Shaping a nanobody against a fructose-2,6-bisphosphatase

An arginine stood out on the surface of the target, a fructose-2,6-bisphosphatase from Alphaproteobacteria. It sat in a loop, placing a positive charge near an aspartate and beside a helical patch of nonpolar side chains. The complexes described here were all modeled, and the binding outcomes were predicted from those models rather than measured.

Target sequence: MRLIYFSHPEVVIDPAVPVPDWSLTAPGRARLAPLVALGWPGDGVRIVASPERKAQETAAALGRPFVTDPETGEIDRSSTGYLPAAEHERQADLLFAHPQDSANGWERAVDAQARMVAALARHGAGGDLLFVGHGAVGTLLWCHVSGRPIARAEDQPRGGCVWMAEGDQGGWRPLHPWRPVEALD

Starting nanobody: QVQLQESGGGLVQPGGSLRLSCAASGFTFSDNDMYWVRQAPEKGLEWVSTIDAGGNTTYYKESVKGRFTVSRDNAKNTLYLQMNSLKPEDAAQYYCATRAQVGSVPSRTYRGQGTQVTVSS

Predicted starting complex, target first:
């Protein structure tokens, strides 16, 4: 079976709004148009979306039924909320560099990876699967599936990227790491 | 039964213009976004343009932006693609498409049989 992970495109950053409630930008939504027009990821692929607004909007735009798994949300960073870009990047660096530690109350990378692996186990027996979610937890699942250590080097270059693997719960074979949706064949 | 029927293809010289039409039936045209996609020989299907159900929002592949204009007439159940300044790389079979749920059938993509656009060989 194919395992596909799709991170939401660009979001409107609004410090006055809780991070899970941020919506896609108009440019971010526009990046979905080719996928929708081509019927990606295919009619037989099951879709599981993160509960966060940006992921729900992304999955809904694909125009296909999907289910929500509440355990597939991004790193819980409610302890800090919004951070300016440079400060956010430093926290993300700490998250990946020290996966067994919490920096400033953020969810630990190992805990987030564990819940994503459990989500894969819950959904992975039913045929081809697409997760719609986020960069950090998507990278943590990629590290698990590809057999790589948790590292920032595995992170996506930007929102709106896809990685793929094939196999089953007995073993996954990576097909490609993060690629922007514009680079999909 | 969903039917999408493209017309208006033909042979033009580089720099020429064509207007494609797509007649739609078997679904509620005004409730559904519409797409133009194309396929050149031995290549995959390629997205060209999208127009929303109301005709208020349009999107274009970067290589056609400024040259192609998608439009729709919801009273006539017809989708259009005005293609100006045509280039050899625009030569392809052009399809209109939609994603719709019809009756109890799960949502799926419907495409017509296409119309051929040839730019001077």
């Amino acid at each position: 079976m194919r395992l596909i992970y799709f991170s939401h495109p660009e979001v409107v950053i609004d410090p006055a709004v809780p991070v899970p409630d941020w919506s896609l930008t108009a440019p971010g939504r526009a990046r979905l148009a080719p996928l929708v027009a081509l019927g990606w990821p295919g009619d037989g692929v099951r879709i599981v979306a993160s509960p966060e607004r940006k992921a729900q909007e992304t999955a809904a735009a694909l125009g296909r039924p999907f289910v929500t798994d509440p355990e597939t949300g991004e790193i819980d960073r409610s302890s800090t909320g919004y951070l300016p870009a440079a400060e956010h990047e430093r926290q993300a660096d700490l998250l990946f560099a020290h996966p067994q530690d919490s920096a400033n109350g953020w969810e630990r990378a190992v805990d987030a990876q564990a819940r994503m692996v459990a989500a894969l186990a819950r959904h992975g027996a039913g045929g081809d699967l697409l997760f719609v979610g986020h960069g950090a937890v998507g990278t943590l699942l990629w590290c698990h599936v590809s057999g790589r250590p948790i590292a920032r080097a595995e992170d996506q270059p930007r929102g709106g990227c896809v990685w793929m693997a094939e196999g089953d719960q007995g073993g996954w074979r990576p097909l490609h790491p993060w690629r922007p949706v514009e680079a999909l064949d | 039964q969903v039917q999408l029927q493209e017309s208006g293809g033909g042979l033009v010289q580089p720099g020429g213009s064509l207007r494609l039409s797509c007649a739609a039936s078997g679904f509620t045209f005004s409730d559904n976004d519409m797409y133009w996609v194309r396929q050149a020989p031995e290549k995959g299907l390629e997205w060209v343009s999208t127009i929303d159900a109301g005709g208020n929002t349009t999107y274009y592949k970067e290589s056609v932006k400024g040259r192609f204009t998608v439009s729709r007439d919801n009273a006539k159940n017809t989708l259009y693609l005005q293609m100006n300044s045509l280039k050899p790389e625009d030569a392809a079979q052009y399809y209109c498409a939609t994603r719709a749920q019809v009756g109890s059938v799960p949502s799926r993509t419907y495409r017509g049989q296409g119309t051929q656009v040839t730019v001077s060989s």

Residues were numbered sequentially along each chain, without an antibody scheme. In the starting design, which served as the first baseline, binder Y35 in CDR1 rested on target V36 and A37. From the nanobody framework, L45 met target L38, while W47 covered target A33, P34 and A37. Binder Y59 in CDR2 lay against target A30 and A33. In CDR3, R99 formed a salt bridge with target D43 but also pressed close to the like charge of target R64. Both R99 and binder S107 hydrogen-bonded to the backbone of target G63.

The first nanobody mutant, S104N/S107V, outperformed the baseline in silico. Valine gave up the serine's hydrogen bond and settled against target R64, whose side chain offers a hydrocarbon stretch beneath its charged tip. Binder R99 also lost its bond to G63 and gained contact with target V36. Position 104 had no lasting contact before or after, so valine was the likelier contributor, though both mutations were carried forward.

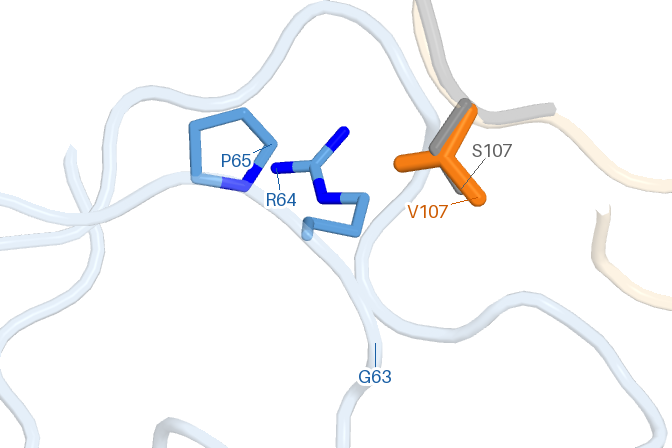
S107V beside target G63, R64 and P65, with the old side chain gray, the new one orange and target residues blue. Here and below, any dashes link polar atoms that lie close in one sampled model; the text counts only contacts that most of the models share.

R99Y/R108H ranked far lower than the new baseline, and the nanobody could not be placed reliably on the target. The mutations removed the arginine that paired with target D43 and another that grazed it. Losing positive charge near that aspartate, or fitting a rigid ring at position 99, may have been costly.

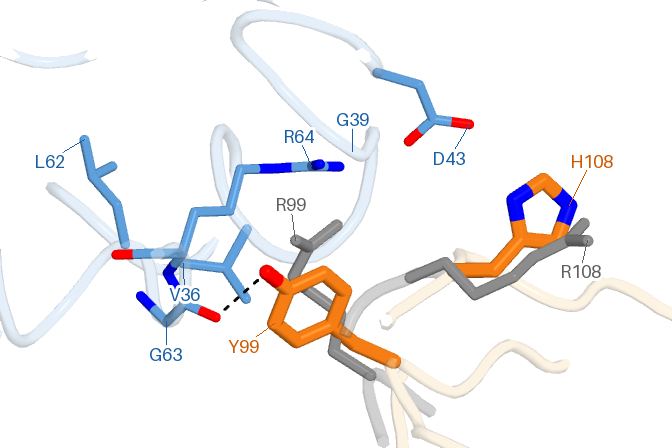
R99Y/R108H with target V36, D43 and R64.

Predicted binding was much weaker for Y35D/R99M/R108Y, which gave no dependable complex. Aspartate put a charge where tyrosine had covered nonpolar target V36 and A37, and both arginines near target D43 were gone. Burying an unpaired charge is generally expensive, but the effects could not be separated.

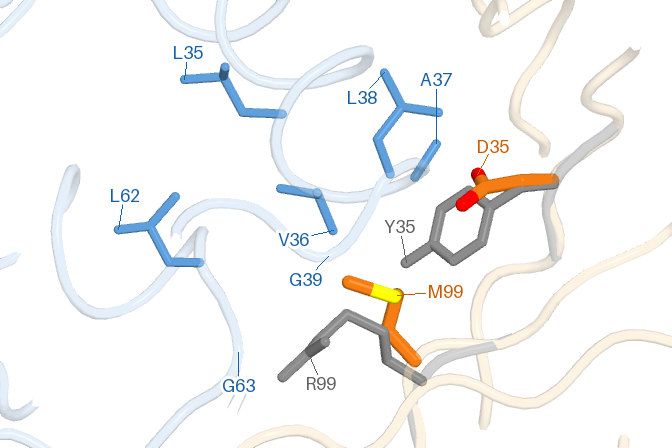
R99M and Y35D overlaid on the baseline pose, near target V36, A37 and G63.

V105S/V107S was predicted to impair binding. Position 105 stayed out of steady contact, while the restored serine at 107 left target R64 and only brushed G63. Binder R99 regained its hydrogen bond to the G63 backbone and lost contact with target V36. This partial reversal suggested that the nonpolar contacts seen with V107 were worth more than that bond.

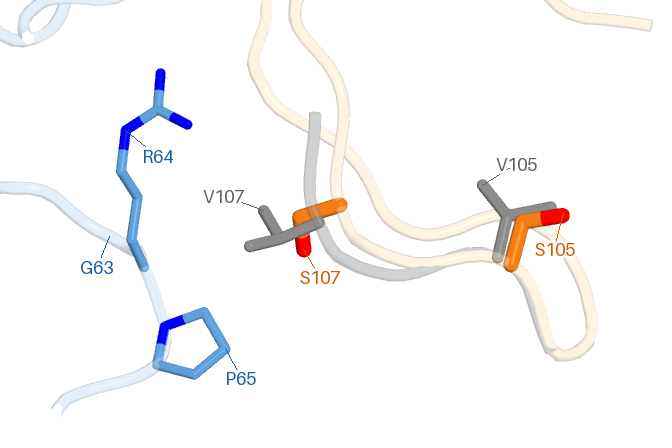
V105S/V107S with target G63, R64 and P65.

Y35R/R99E underperformed badly in silico, leaving the binding geometry unresolved. Judging from the baseline, glutamate would have faced target D43, turning attraction into repulsion, while arginine at 35 would have brought a charge onto the nonpolar helix.

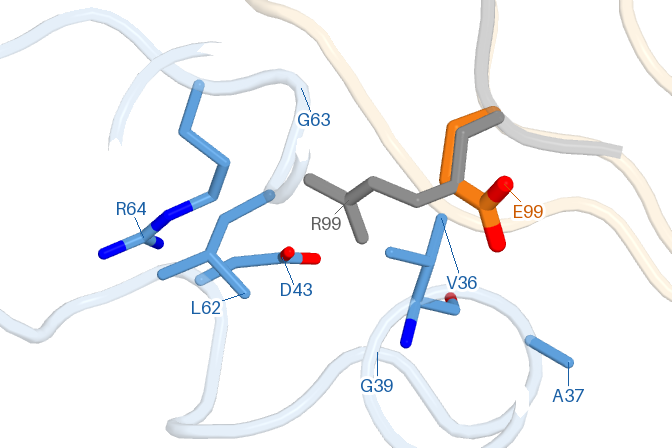
R99E superimposed on the baseline pose, among target V36, D43 and R64.

Y35T/Y59F/V107A was expected to reduce affinity sharply. No trustworthy arrangement emerged, but threonine and alanine offered less surface to target V36, A37 and R64 than their predecessors. That shrinkage seemed a likelier cause than the removal of a hydroxyl at binder position 59.

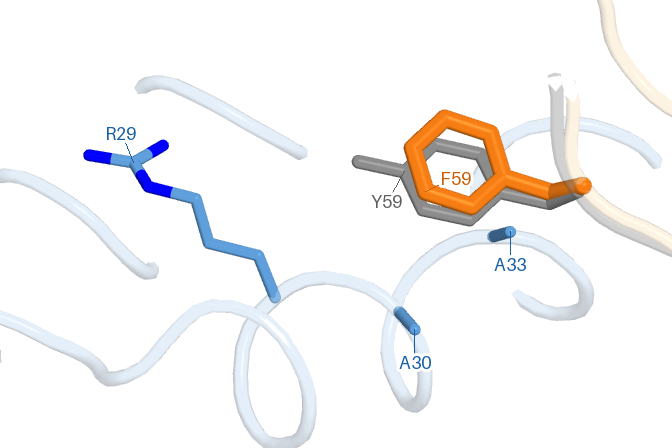
Y59F laid onto the baseline pose, beside target R29, A30 and A33.

The Y35F/T50V/R99I mutant ranked far below the baseline and had no convincing placement. Each mutation removed a polar group: the hydroxyl of Y35, the hydroxyl of T50 at the edge of target A33, and the charge that paired with target D43. Greater hydrophobicity alone apparently did not suit this partly charged site.

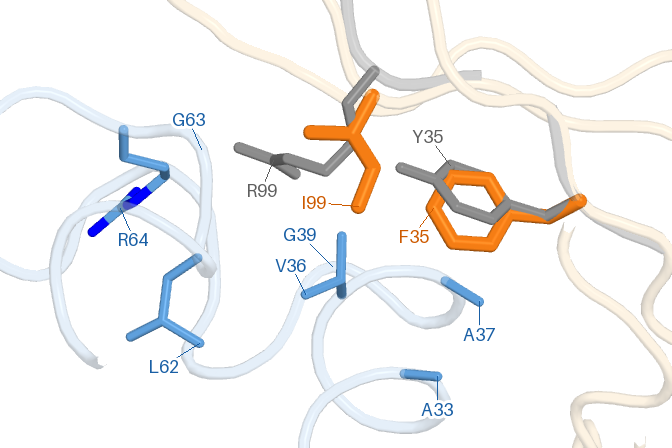
R99I and Y35F overlaid on the baseline pose, with target V36, A37 and R64.

For D33A/A53P/V107S, predicted binding was far weaker. Serine traded the valine's contact with target R64 for a hydrogen bond to the G63 backbone, and binder R99 again left target V36. Binder positions 33 and 53 made no consistent contact in either form, so the contacts did not explain why this loss exceeded that of V105S/V107S.

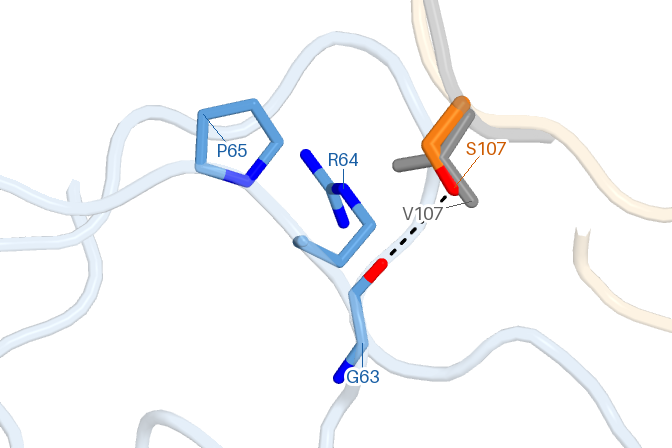
V107S near target G63, R64 and P65.

Y59F/R99N/R108H was predicted to improve binding and became the baseline. N99 surrendered the salt bridge but hydrogen-bonded to target R64 and the backbone of target V36. H108 lay against target D43 and hydrogen-bonded to it, while F59 lost its hold on target A30 and A33. Elsewhere, binder V37 met target A37 and L38, binder L45 left L38, and binder T109 reached target G39. A short, neutral amide at 99 plausibly relieved repulsion from R64 while making bonds that the earlier replacements could not. R108H had also appeared alongside R99Y, which pointed toward asparagine without isolating it.

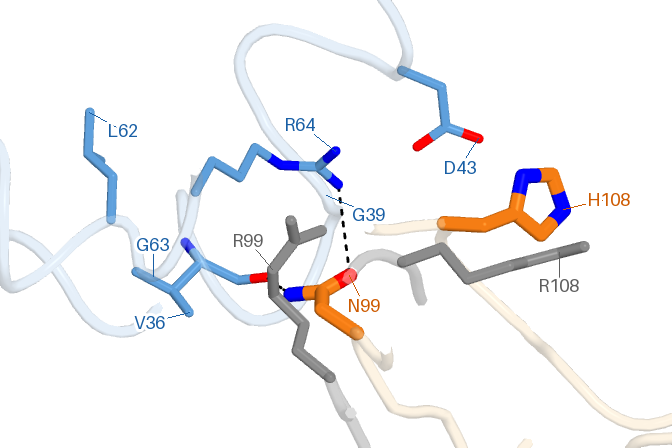
R99N and R108H among target V36, G39, D43 and R64.

Against this baseline, Y35D/V107Y/H108N ranked much lower, and its complex was too uncertain to interpret. Possible causes included a charge against the target helix, a bulky ring where valine had fitted beside target R64, and a shorter reach toward target D43.

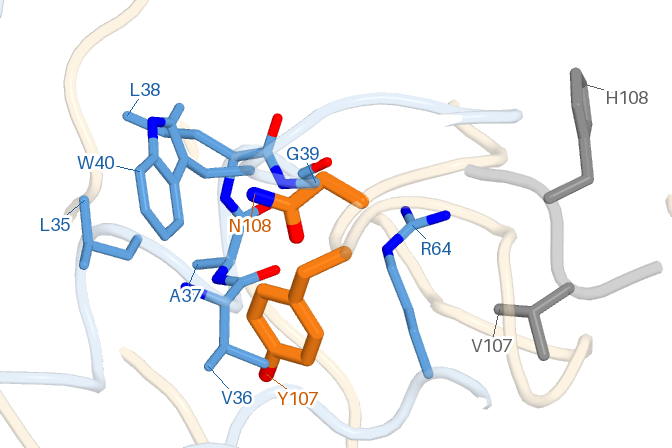
V107Y and H108N superimposed on the baseline pose, with target V36, G39 and R64.

T50I/H108K underperformed by a wide margin in silico. Isoleucine made fuller contact with target A33, V36 and A37, and binder L45 returned to target L38. However, lysine touched target D43 without the histidine's hydrogen bond. Binder N99 also lost its bond to target V36, and binder V37 and T109 separated from target L38 and G39, respectively. Added bulk at 50 may have gained local contact at the expense of the wider fit.

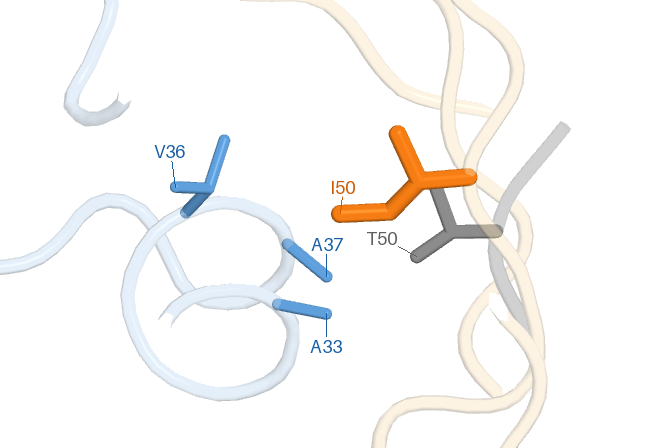
T50I facing target A33, V36 and A37.

A large drop in affinity was predicted for V107S/T109L, which lacked a credible binding orientation. In the baseline, T109 had rested on target G39 and hydrogen-bonded to target D43 and R64. Leucine had no hydroxyl to continue the side-chain bonds, and serine at 107 probably compounded the loss near R64.

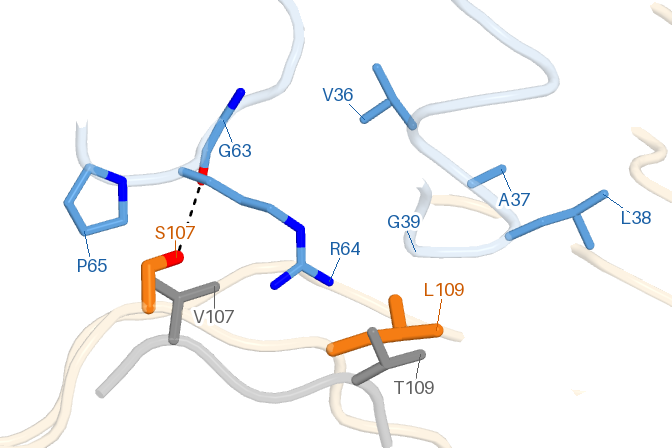
V107S/T109L with target G39, G63 and R64.

F59W/V107E was predicted to impair binding severely, with no well-defined complex. Glutamate might have seemed a natural partner for target R64, but the valine it replaced had supplied a nonpolar contact. The large tryptophan, at a position lacking steady contact, could also have interfered.

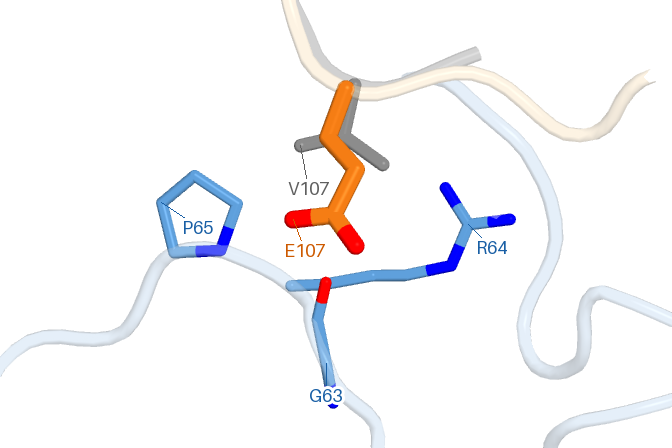
V107E beside target G63, R64 and P65.

F59I/H108R ranked higher, and both mutations entered the baseline. I59 remained without a stable target contact, like the phenylalanine before it. R108 lay against target D43 without the histidine's hydrogen bond, and binder T109 lost its side-chain bond to D43. Charge attraction may have helped, although no salt bridge appeared and the mutant with lysine here had fared poorly. The contacts did not account for the gain.

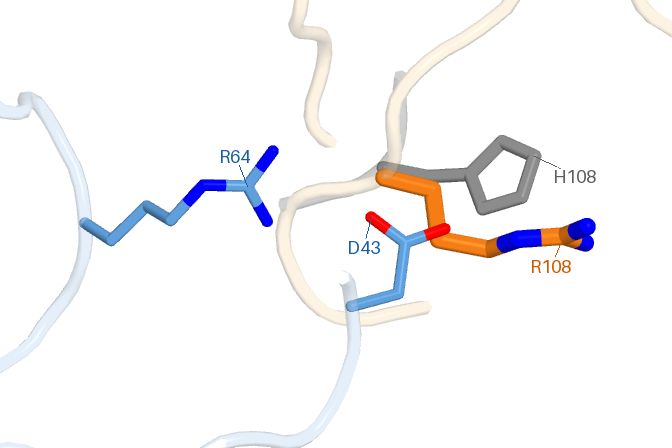
H108R next to target D43 and R64.

Predicted binding was weaker with A97G/R108S. Glycine removed a faint contact with target A37, and serine only skimmed target D43 and R64. Binder Y35 and R111 gained hydrogen bonds to the backbone of the target helix, but Y35 left target V36, binder V37 left target L38, and binder N99 lost its bond to R64. The new bonds apparently did not repay those losses, and the baseline was kept.

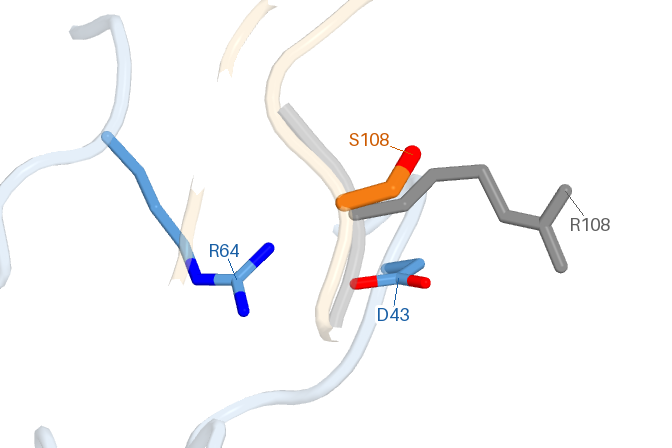
R108S alongside target D43 and R64.

The best design overall was Y59I/R99N/S104N/S107V, with position 108 back at its original arginine. It ranked far higher than the starting nanobody, and its interface was predicted with confidence.

Final nanobody: QVQLQESGGGLVQPGGSLRLSCAASGFTFSDNDMYWVRQAPEKGLEWVSTIDAGGNTTIYKESVKGRFTVSRDNAKNTLYLQMNSLKPEDAAQYYCATNAQVGNVPVRTYRGQGTQVTVSS

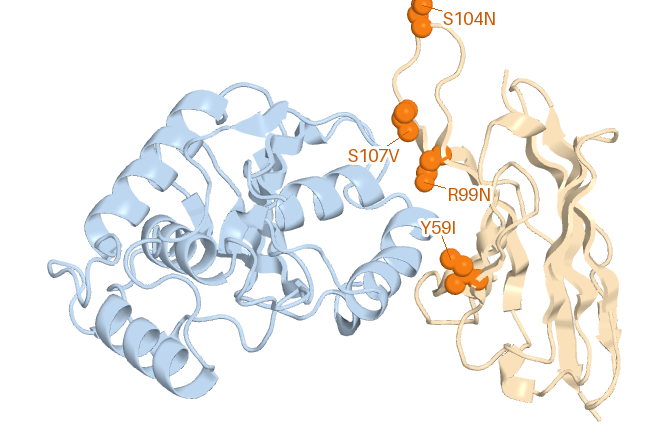
The final complex, with the target pale blue, the binder pale orange and side chains that differ from the start as orange spheres.

For this target, the predictions favored aromatic and aliphatic cover over the helical patch from A33 to L38, supplied by binder Y35, V37 and W47. Toward the target loops, they favored a short, neutral hydrogen-bonding residue at binder position 99, valine at 107 against target R64, arginine at 108 along target D43, and threonine at 109 linking target G39, D43 and R64. Binder positions 59 and 104 needed no steady contact. The predictions disfavored mutants that replaced Y35, moved away from V107, made positions 50 or 109 more hydrophobic, or put an aromatic, aliphatic or acidic residue at 99. Because every mutant combined mutations, each of these preferences remained an inference.